# Designing a minibinder against a gecko C-type lectin domain

An aspartate sits beside a tryptophan on a helix of the target, placing a negative charge next to a large aromatic ring. The target is C-type lectin domain family 2 member D-like from Gekko japonicus, and the binder is a 69-residue protein that meets it with two helices. All structures and binding outcomes here are computed predictions, and none comes from an assay.

Target sequence: MPAAPSPPDTISGSSDTGPCPQVWIRNGGRCYFFSSAEKTWDASQTNCSTQGGFLVAMDTPEERDFVFGSQPPTYFWLDACKEDVGKPWKRADGSLFNNTFPIVGEGLCAYMNERTPSSTWCDSNRQWICTKPEDSF

Starting binder: QEEKRSSEYMKRQALKNIAEYTEAFEENRAKVLEKYESGGGSAEQAQKRMDKLERQFAFTMRRQLKRLQ

The two are predicted to dock like this:
Amino acid sequence: MPAAPSPPDTISGSSDTGPCPQVWIRNGGRCYFFSSAEKTWDASQTNCSTQGGFLVAMDTPEERDFVFGSQPPTYFWLDACKEDVGKPWKRADGSLFNNTFPIVGEGLCAYMNERTPSSTWCDSNRQWICTKPEDSF
Amino acid sequence: QEEKRSSEYMKRQALKNIAEYTEAFEENRAKVLEKYESGGGSAEQAQKRMDKLERQFAFTMRRQLKRLQ
């Protein structure tokens, strides 16, 4: 007999009422949803919002390491857009993008081009990643 | 004909986005209120969440309405 059997066989694989919804992946106090479909930037943002979340921002090294270590789509939308040419980058909530990284290109909506933050027109279709705090609605 | 498709397509996308996001906004607002009414948080937490939802809604609508111009 092992000297210290685990308390209640925390049965992995049981239906967990974990801090994240089913099919979302938990990391660092947040939940992440990796789409298999493609949508425009705005439709992707709406999909995330319907699930209580936002497009991934990729603002911190921890988030970048997690996402890239999770075999993400080659191209995925980011939480940054412009209202018009010559205007600043903003998040979906209207706050200013904090210039954590440069976004190359002339488009109005940001996406990750492999590992390069890039921009393209907002009505193109790409996969996306949603995120939200764990234990949120 | 193709100019009509391009401009008309953009307007249709904007209208679609407006409808879908408005529905999401109303649902999220209702969830915040329901959580607060069931004792799941403070009035301050509920208000902060409502403010964030309203800012997102206003920004989203501003972007889509410009596309209808």
């Amino acid at each position: 007999m092992p000297a210290a059997p685990s308390p209640p066989d925390t049965i992995s694989g049981s239906s967990d009422t974990g801090p994240c919804p089913q099919v979302w992946i938990r990391n660092g106090g947040r939940c992440y949803f990796f789409s298999s479909a493609e949508k425009t930037w705005d439709a992707s943002q709406t999909n995330c919002s319907t699930q209580g979340g936002f497009l991934v921002a990729m603002d911190t090294p921890e988030e970048r390491d997690f996402v890239f270590g999770s075999q993400p789509p080659t191209y995925f939308w980011l939480d940054a857009c412009k209202e018009d040419v010559g205007k600043p980058w903003k998040r979906a909530d209207g706050s200013l993008f904090n210039n954590t990284f440069p976004i190359v290109g002339e488009g109005l909506c940001a996406y990750m081009n492999e590992r390069t933050p890039s921009s393209t027109w907002c009505d193109s279709n790409r996969q996306w990643i949603c995120t939200k705090p764990e234990d949120s609605f | 004909q193709e100019e009509k498709r391009s401009s008309e397509y953009m307007k249709r996308q904007a209208l679609k986005n407006i409808a879908e996001y408005t529905e999401a906004f109303e649902e999220n607002r209702a969830k915040v209120l329901e959580k607060y009414e069931s004792g799941g948080g403070s009035a301050e937490q509920a208000q902060k969440r409502m403010d964030k939802l309203e800012r997102q809604f206003a920004f989203t609508m501003r972007r889509q309405l410009k596309r209808l111009q």

Each trial mutates the working design, the best binder so far. Residues belong to the binder unless marked as the target's.

Trial 1. E20Y+R49N is predicted to fall far short of the starting design. Originally, E20 on helix 1 grazes target T46, and R49 on helix 2 rests against target F137. The variant has no reliable bound structure, so the contacts cannot tell us which mutation is responsible.

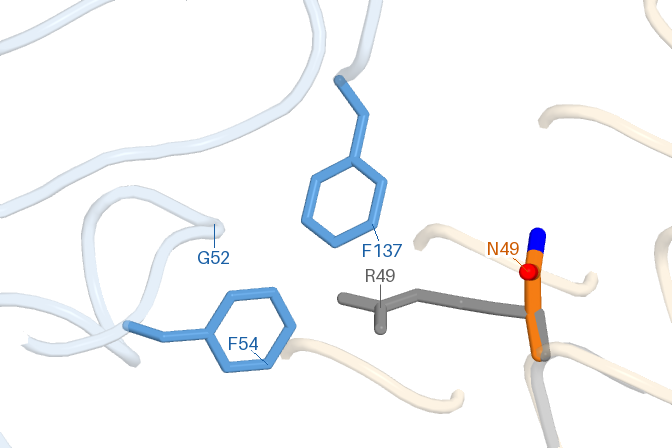
R49N near target G52, F54 and F137, with the old side chain gray, the new one orange and target residues blue. Each close-up shows one of several predicted models, with close polar atoms joined by dashes; the text follows the consensus of the predictions, so the two can differ.

Trial 2. Once G40E+Q56K is in the sequence, predicted affinity is higher. Loop position 40 makes no lasting contact before or after. On helix 2, Q56 lies against target F54 and D93, whereas K56 hydrogen-bonds to target Q45 and S49 and lies along target A92 and D93. Y21 also gains a hydrogen bond to target D42, though N28 loses one to target S49. The new polar contacts plausibly help, but neither mutation is tested alone. Both are carried forward.

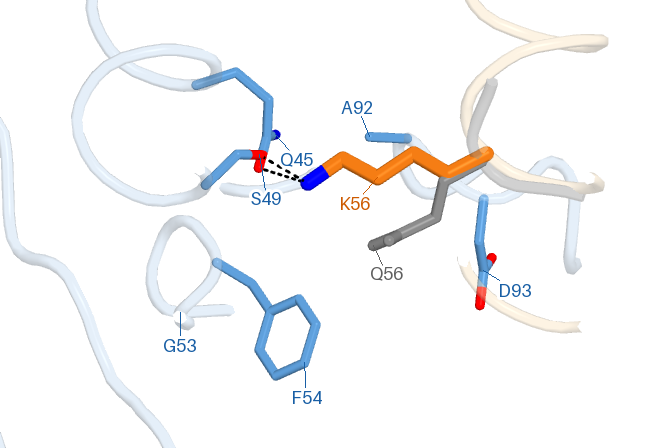
Q56K among target Q45, S49, F54, A92 and D93.

Trial 3. The F59Y+R67I variant is expected to bind far less avidly than the working design. On helix 2, F59 nestles among target C81, E83, K90, A92, D93 and G94, while R67 forms a salt bridge with target D123. The variant cannot be placed with confidence. Burying a new hydroxyl could be costly, as could losing the charge pair.

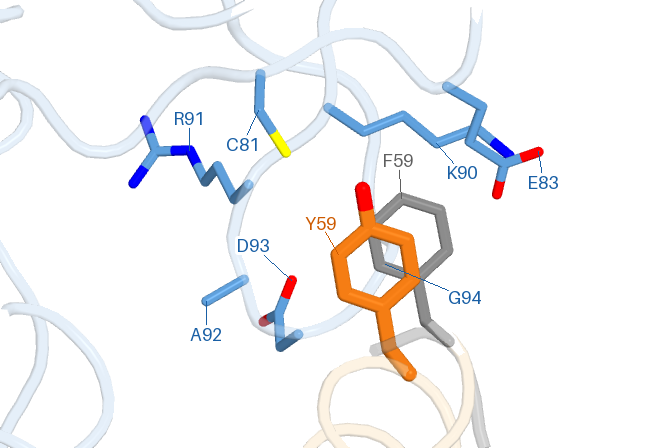
F59Y among target C81, E83, K90, A92 and G94.

Trial 4. Now E40D+K66A versus the working design: they are predicted to bind about the same. Position 40 still has no steady partner, and alanine removes the salt bridge from K66 to target E83. That bridge seems to add little. The working design stays.

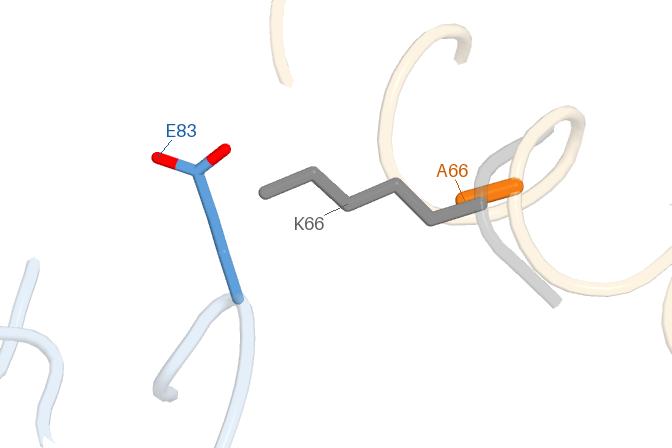
K66A beside target E83.

Trial 5. Y9W+R63H underperforms the working design by a wide predicted margin. Y9 on helix 1 leans on target D123, while R63 on helix 2 lies against target W41 and C81 and pairs with target D42. No dependable complex emerges for the variant. Histidine, short and mostly neutral, may fail to span this space, although the bulkier tryptophan could also be responsible.

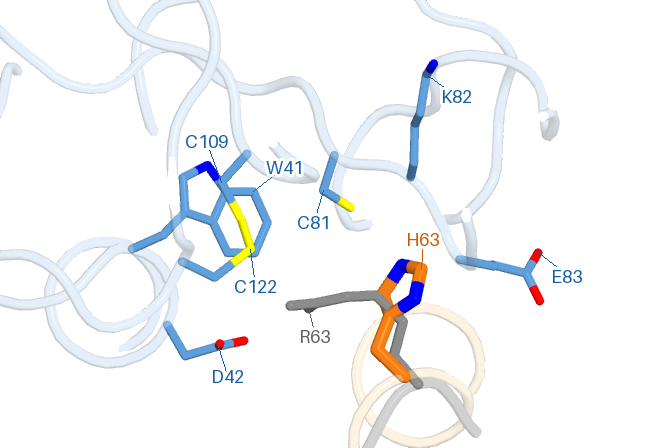
R63H near target W41, D42, C81 and E83.

Trial 6. With Q13N+R67I in place, computed affinity is essentially unchanged, and the pair is not kept. The shorter N13 only brushes target D123, and I67 loses the salt bridge to it, but R5 forms one instead. Since R67I is tolerated here, F59Y becomes the likelier cause of the drop in trial 3.

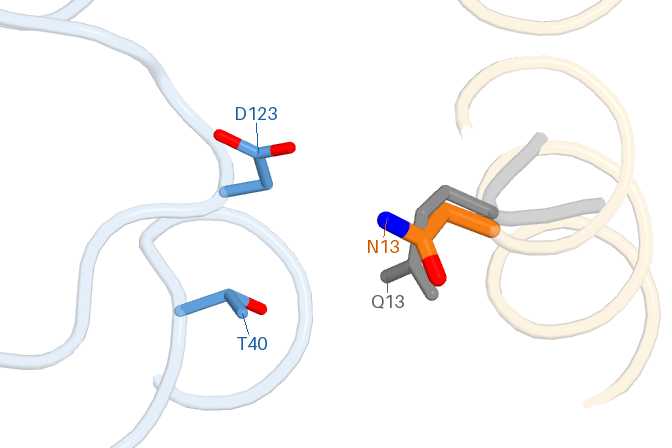
Q13N near target T40 and D123.

Trial 7. The N17D+E40I variant is predicted to bind much less avidly than the working design. N17 on helix 1 sits against target D42, E40 has no steady contact, and the variant finds no convincing placement. Repulsion between the new aspartate and target D42 is a reasonable inference, though a hydrophobic residue in the loop may contribute.

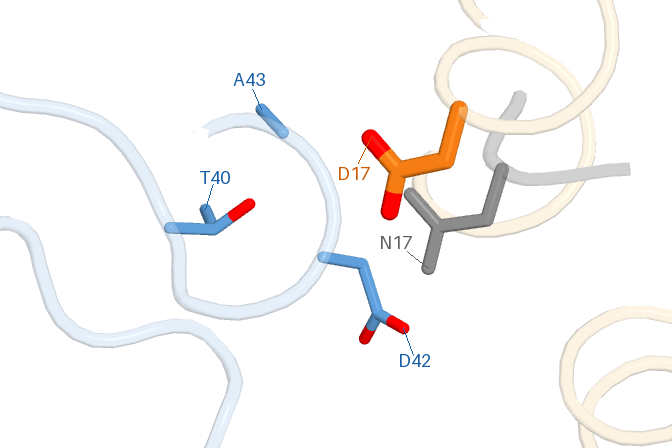
N17D near target T40, D42 and A43.

Trial 8. Now K52L+T60L versus the working design: the variant is predicted to bind tighter. Both positions lie on helix 2. K52 has no steady partner, but L52 settles against target F54 and D93. T60 only skims target A92, whereas L60 presses against both it and target W41. Elsewhere, V32 meets target F137 and Y21 adds a hydrogen bond to the backbone of target D42. The leucines probably help by covering aromatic surface, though their shares cannot be separated. Both join the working design.

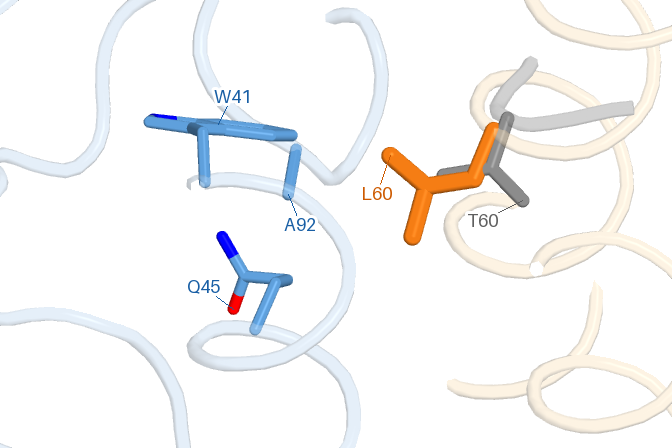
T60L near target W41, Q45 and A92.

Trial 9. R49K+R67Y roughly matches the working design in predicted binding and is not adopted. K49 keeps contact with target F137 but lacks arginine's hydrogen bond to the backbone of target G52. Y67 gives up salt bridges to target D42 and D123 and just grazes target L108. R5 again pairs with target D123, which may compensate.

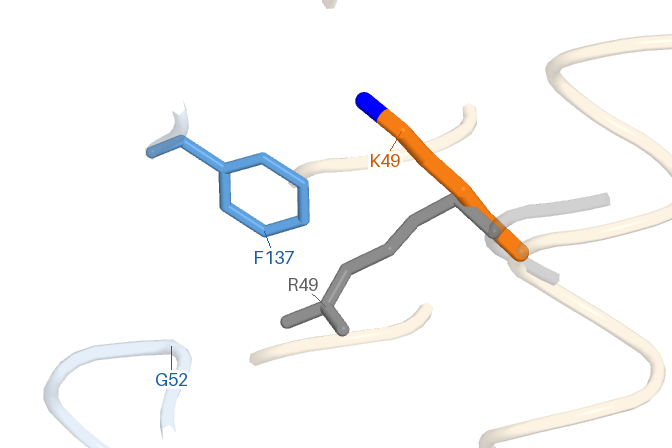
R49K beside target G52 and F137.

Trial 10. Once E27Y+F59L is in the sequence, predicted affinity is far lower. E27 on helix 1 scarcely reaches target T50, while F59 occupies the patch around target C81, K90 and A92. The variant yields no trustworthy complex. Together with trial 3, this suggests that the patch suits a flat, unsubstituted ring, although neither change at position 59 is made alone.

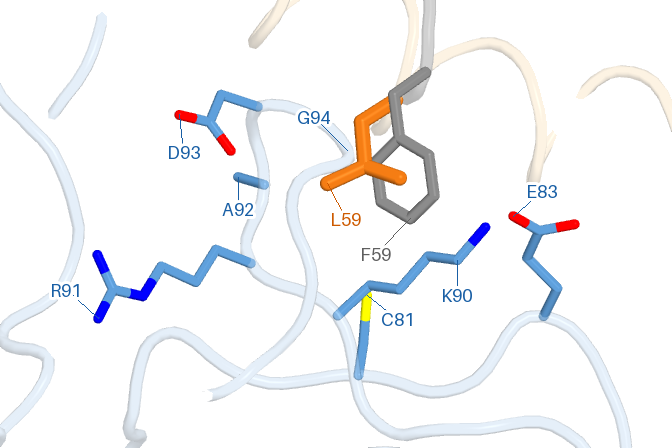
F59L among target C81, E83, K90, A92 and G94.

Trial 11. The A24V+R63K variant is expected to bind about as well as the working design, which stays. On helix 1, valine firms up a faint contact with target S49. K63 still lies on target C81 but loses the salt bridge to target D42 and a hydrogen bond to the backbone of target K82. A long, positive side chain may therefore be enough here, which fits the histidine result.

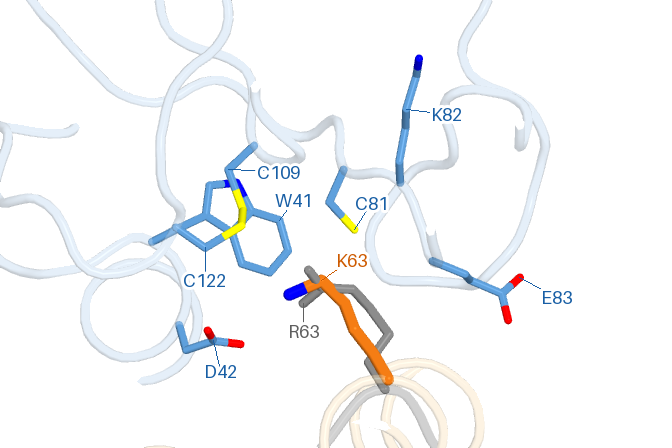
R63K near target W41, D42, C81 and K82.

Trial 12. Compare K48A+R49K with the working design: predicted binding is about equal, so neither mutation is kept. Position 48 on helix 2 has no lasting contact in either form. K49 loses the hydrogen bond to target G52 and hardly touches target F137, suggesting that these contacts are dispensable.

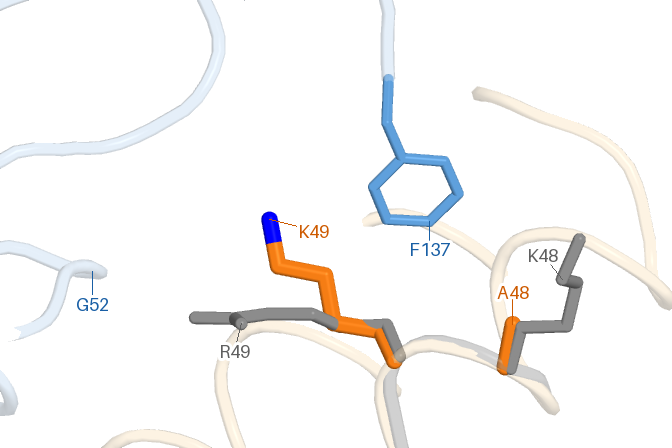
K48A+R49K with target G52 and F137.

Trial 13. Y9K+L60F stands about level with the working design in predicted affinity and is set aside. K9 loses tyrosine's contacts with target W121 and D123. F60 lies against target D42 and Q45, where leucine meets target W41 and A92. Y21 and A24 gain contact with target S49, so gains may offset losses.

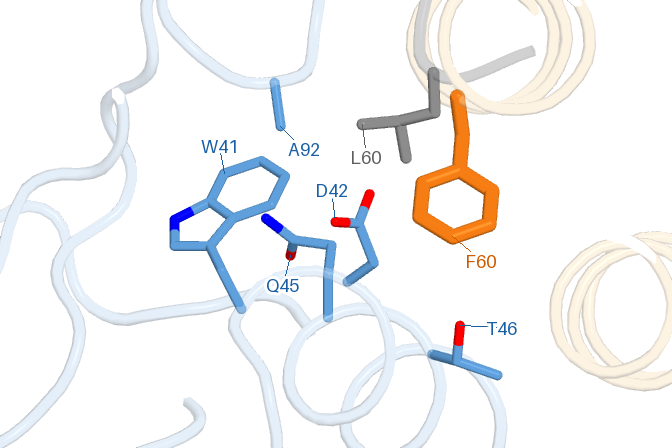
L60F near target W41, D42, Q45 and A92.

Trial 14. With E20D+R67Y in place, modelled affinity is about the same, and the working design stands. E20 lightly touches target A43 and T46, while D20 rests more fully on the latter. As in trial 9, Y67 forfeits arginine's salt bridges, and R5 takes up target W121 and D123.

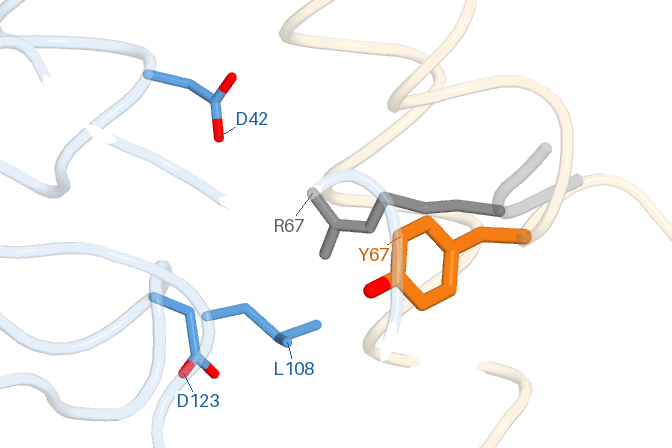
R67Y near target D42, L108 and D123.

Trial 15. The E8A+R49K variant is predicted to bind about as avidly as the working design and is not retained. Position 8 on helix 1 has no steady contact either way. K49 leaves target F137 and only brushes target G52, while R5 gains contact with target W121. Lysine again appears acceptable at position 49.

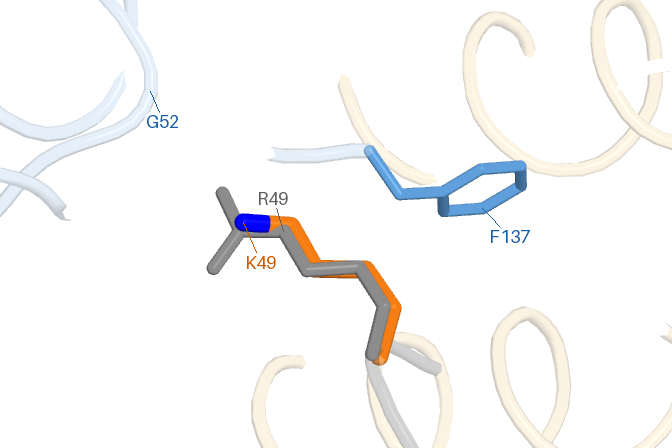
R49K near target G52 and F137.

Trial 16. Now K56E+R67A versus the working design: they are computed to bind about the same, and the pair is not kept. E56 loses lysine's packing and its bond to the backbone of target G53, yet still hydrogen-bonds to target Q45 and S49. This suggests that those hydrogen bonds matter more than the sign of the charge. A67 makes no steady contact, and R5 once more pairs with target D123.

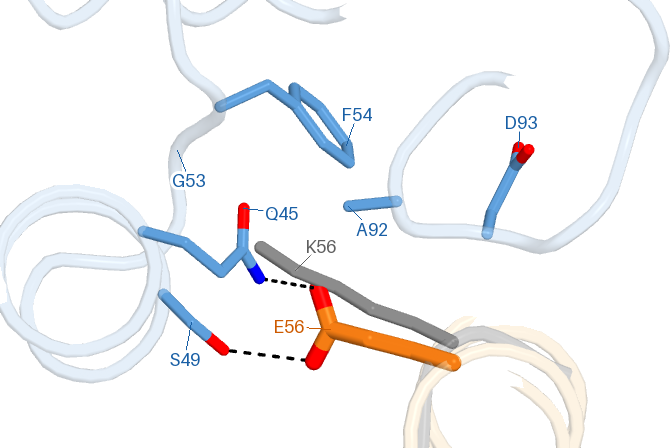
K56E among target Q45, S49, G53, F54 and A92.

The best design carries G40E+K52L+Q56K+T60L. It is predicted to bind far better than the starting binder, and its interface is modelled with confidence.

Final binder: QEEKRSSEYMKRQALKNIAEYTEAFEENRAKVLEKYESGEGSAEQAQKRMDLLERKFAFLMRRQLKRLQ

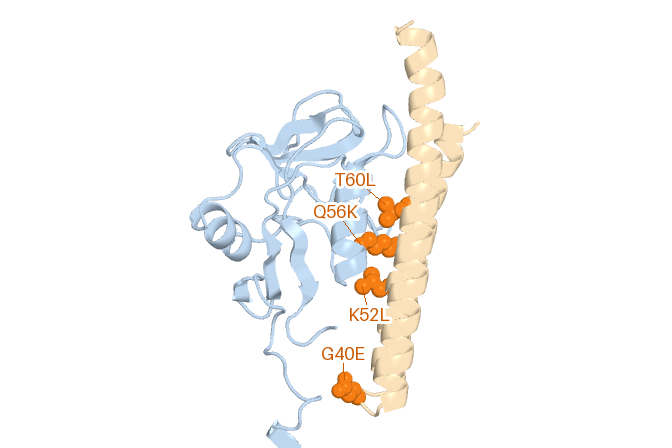
The final complex, with the target pale blue, the binder pale orange and side chains that differ from the start as orange spheres.

What does this target want from a binder? On helix 2, the predictions favor phenylalanine at 59 against the patch around target C81 and A92, leucine at 52 on target F54, and a large nonpolar residue at 60, where leucine reaches target W41. They favor a side chain at 56 that hydrogen-bonds to target Q45 and S49, and arginine or lysine at 63. Around target D42, the best design uses the neutral hydrogen-bond donors N17, Y21 and Q64. Positions 8, 48, 66 and 67 appear permissive, the last perhaps because R5 can stand in.

The predictions argue against tyrosine or leucine at 59, histidine at 63, aspartate at 17, and the pair E20Y+R49N. Each warning about a single position remains an inference, because every mutation comes with a partner.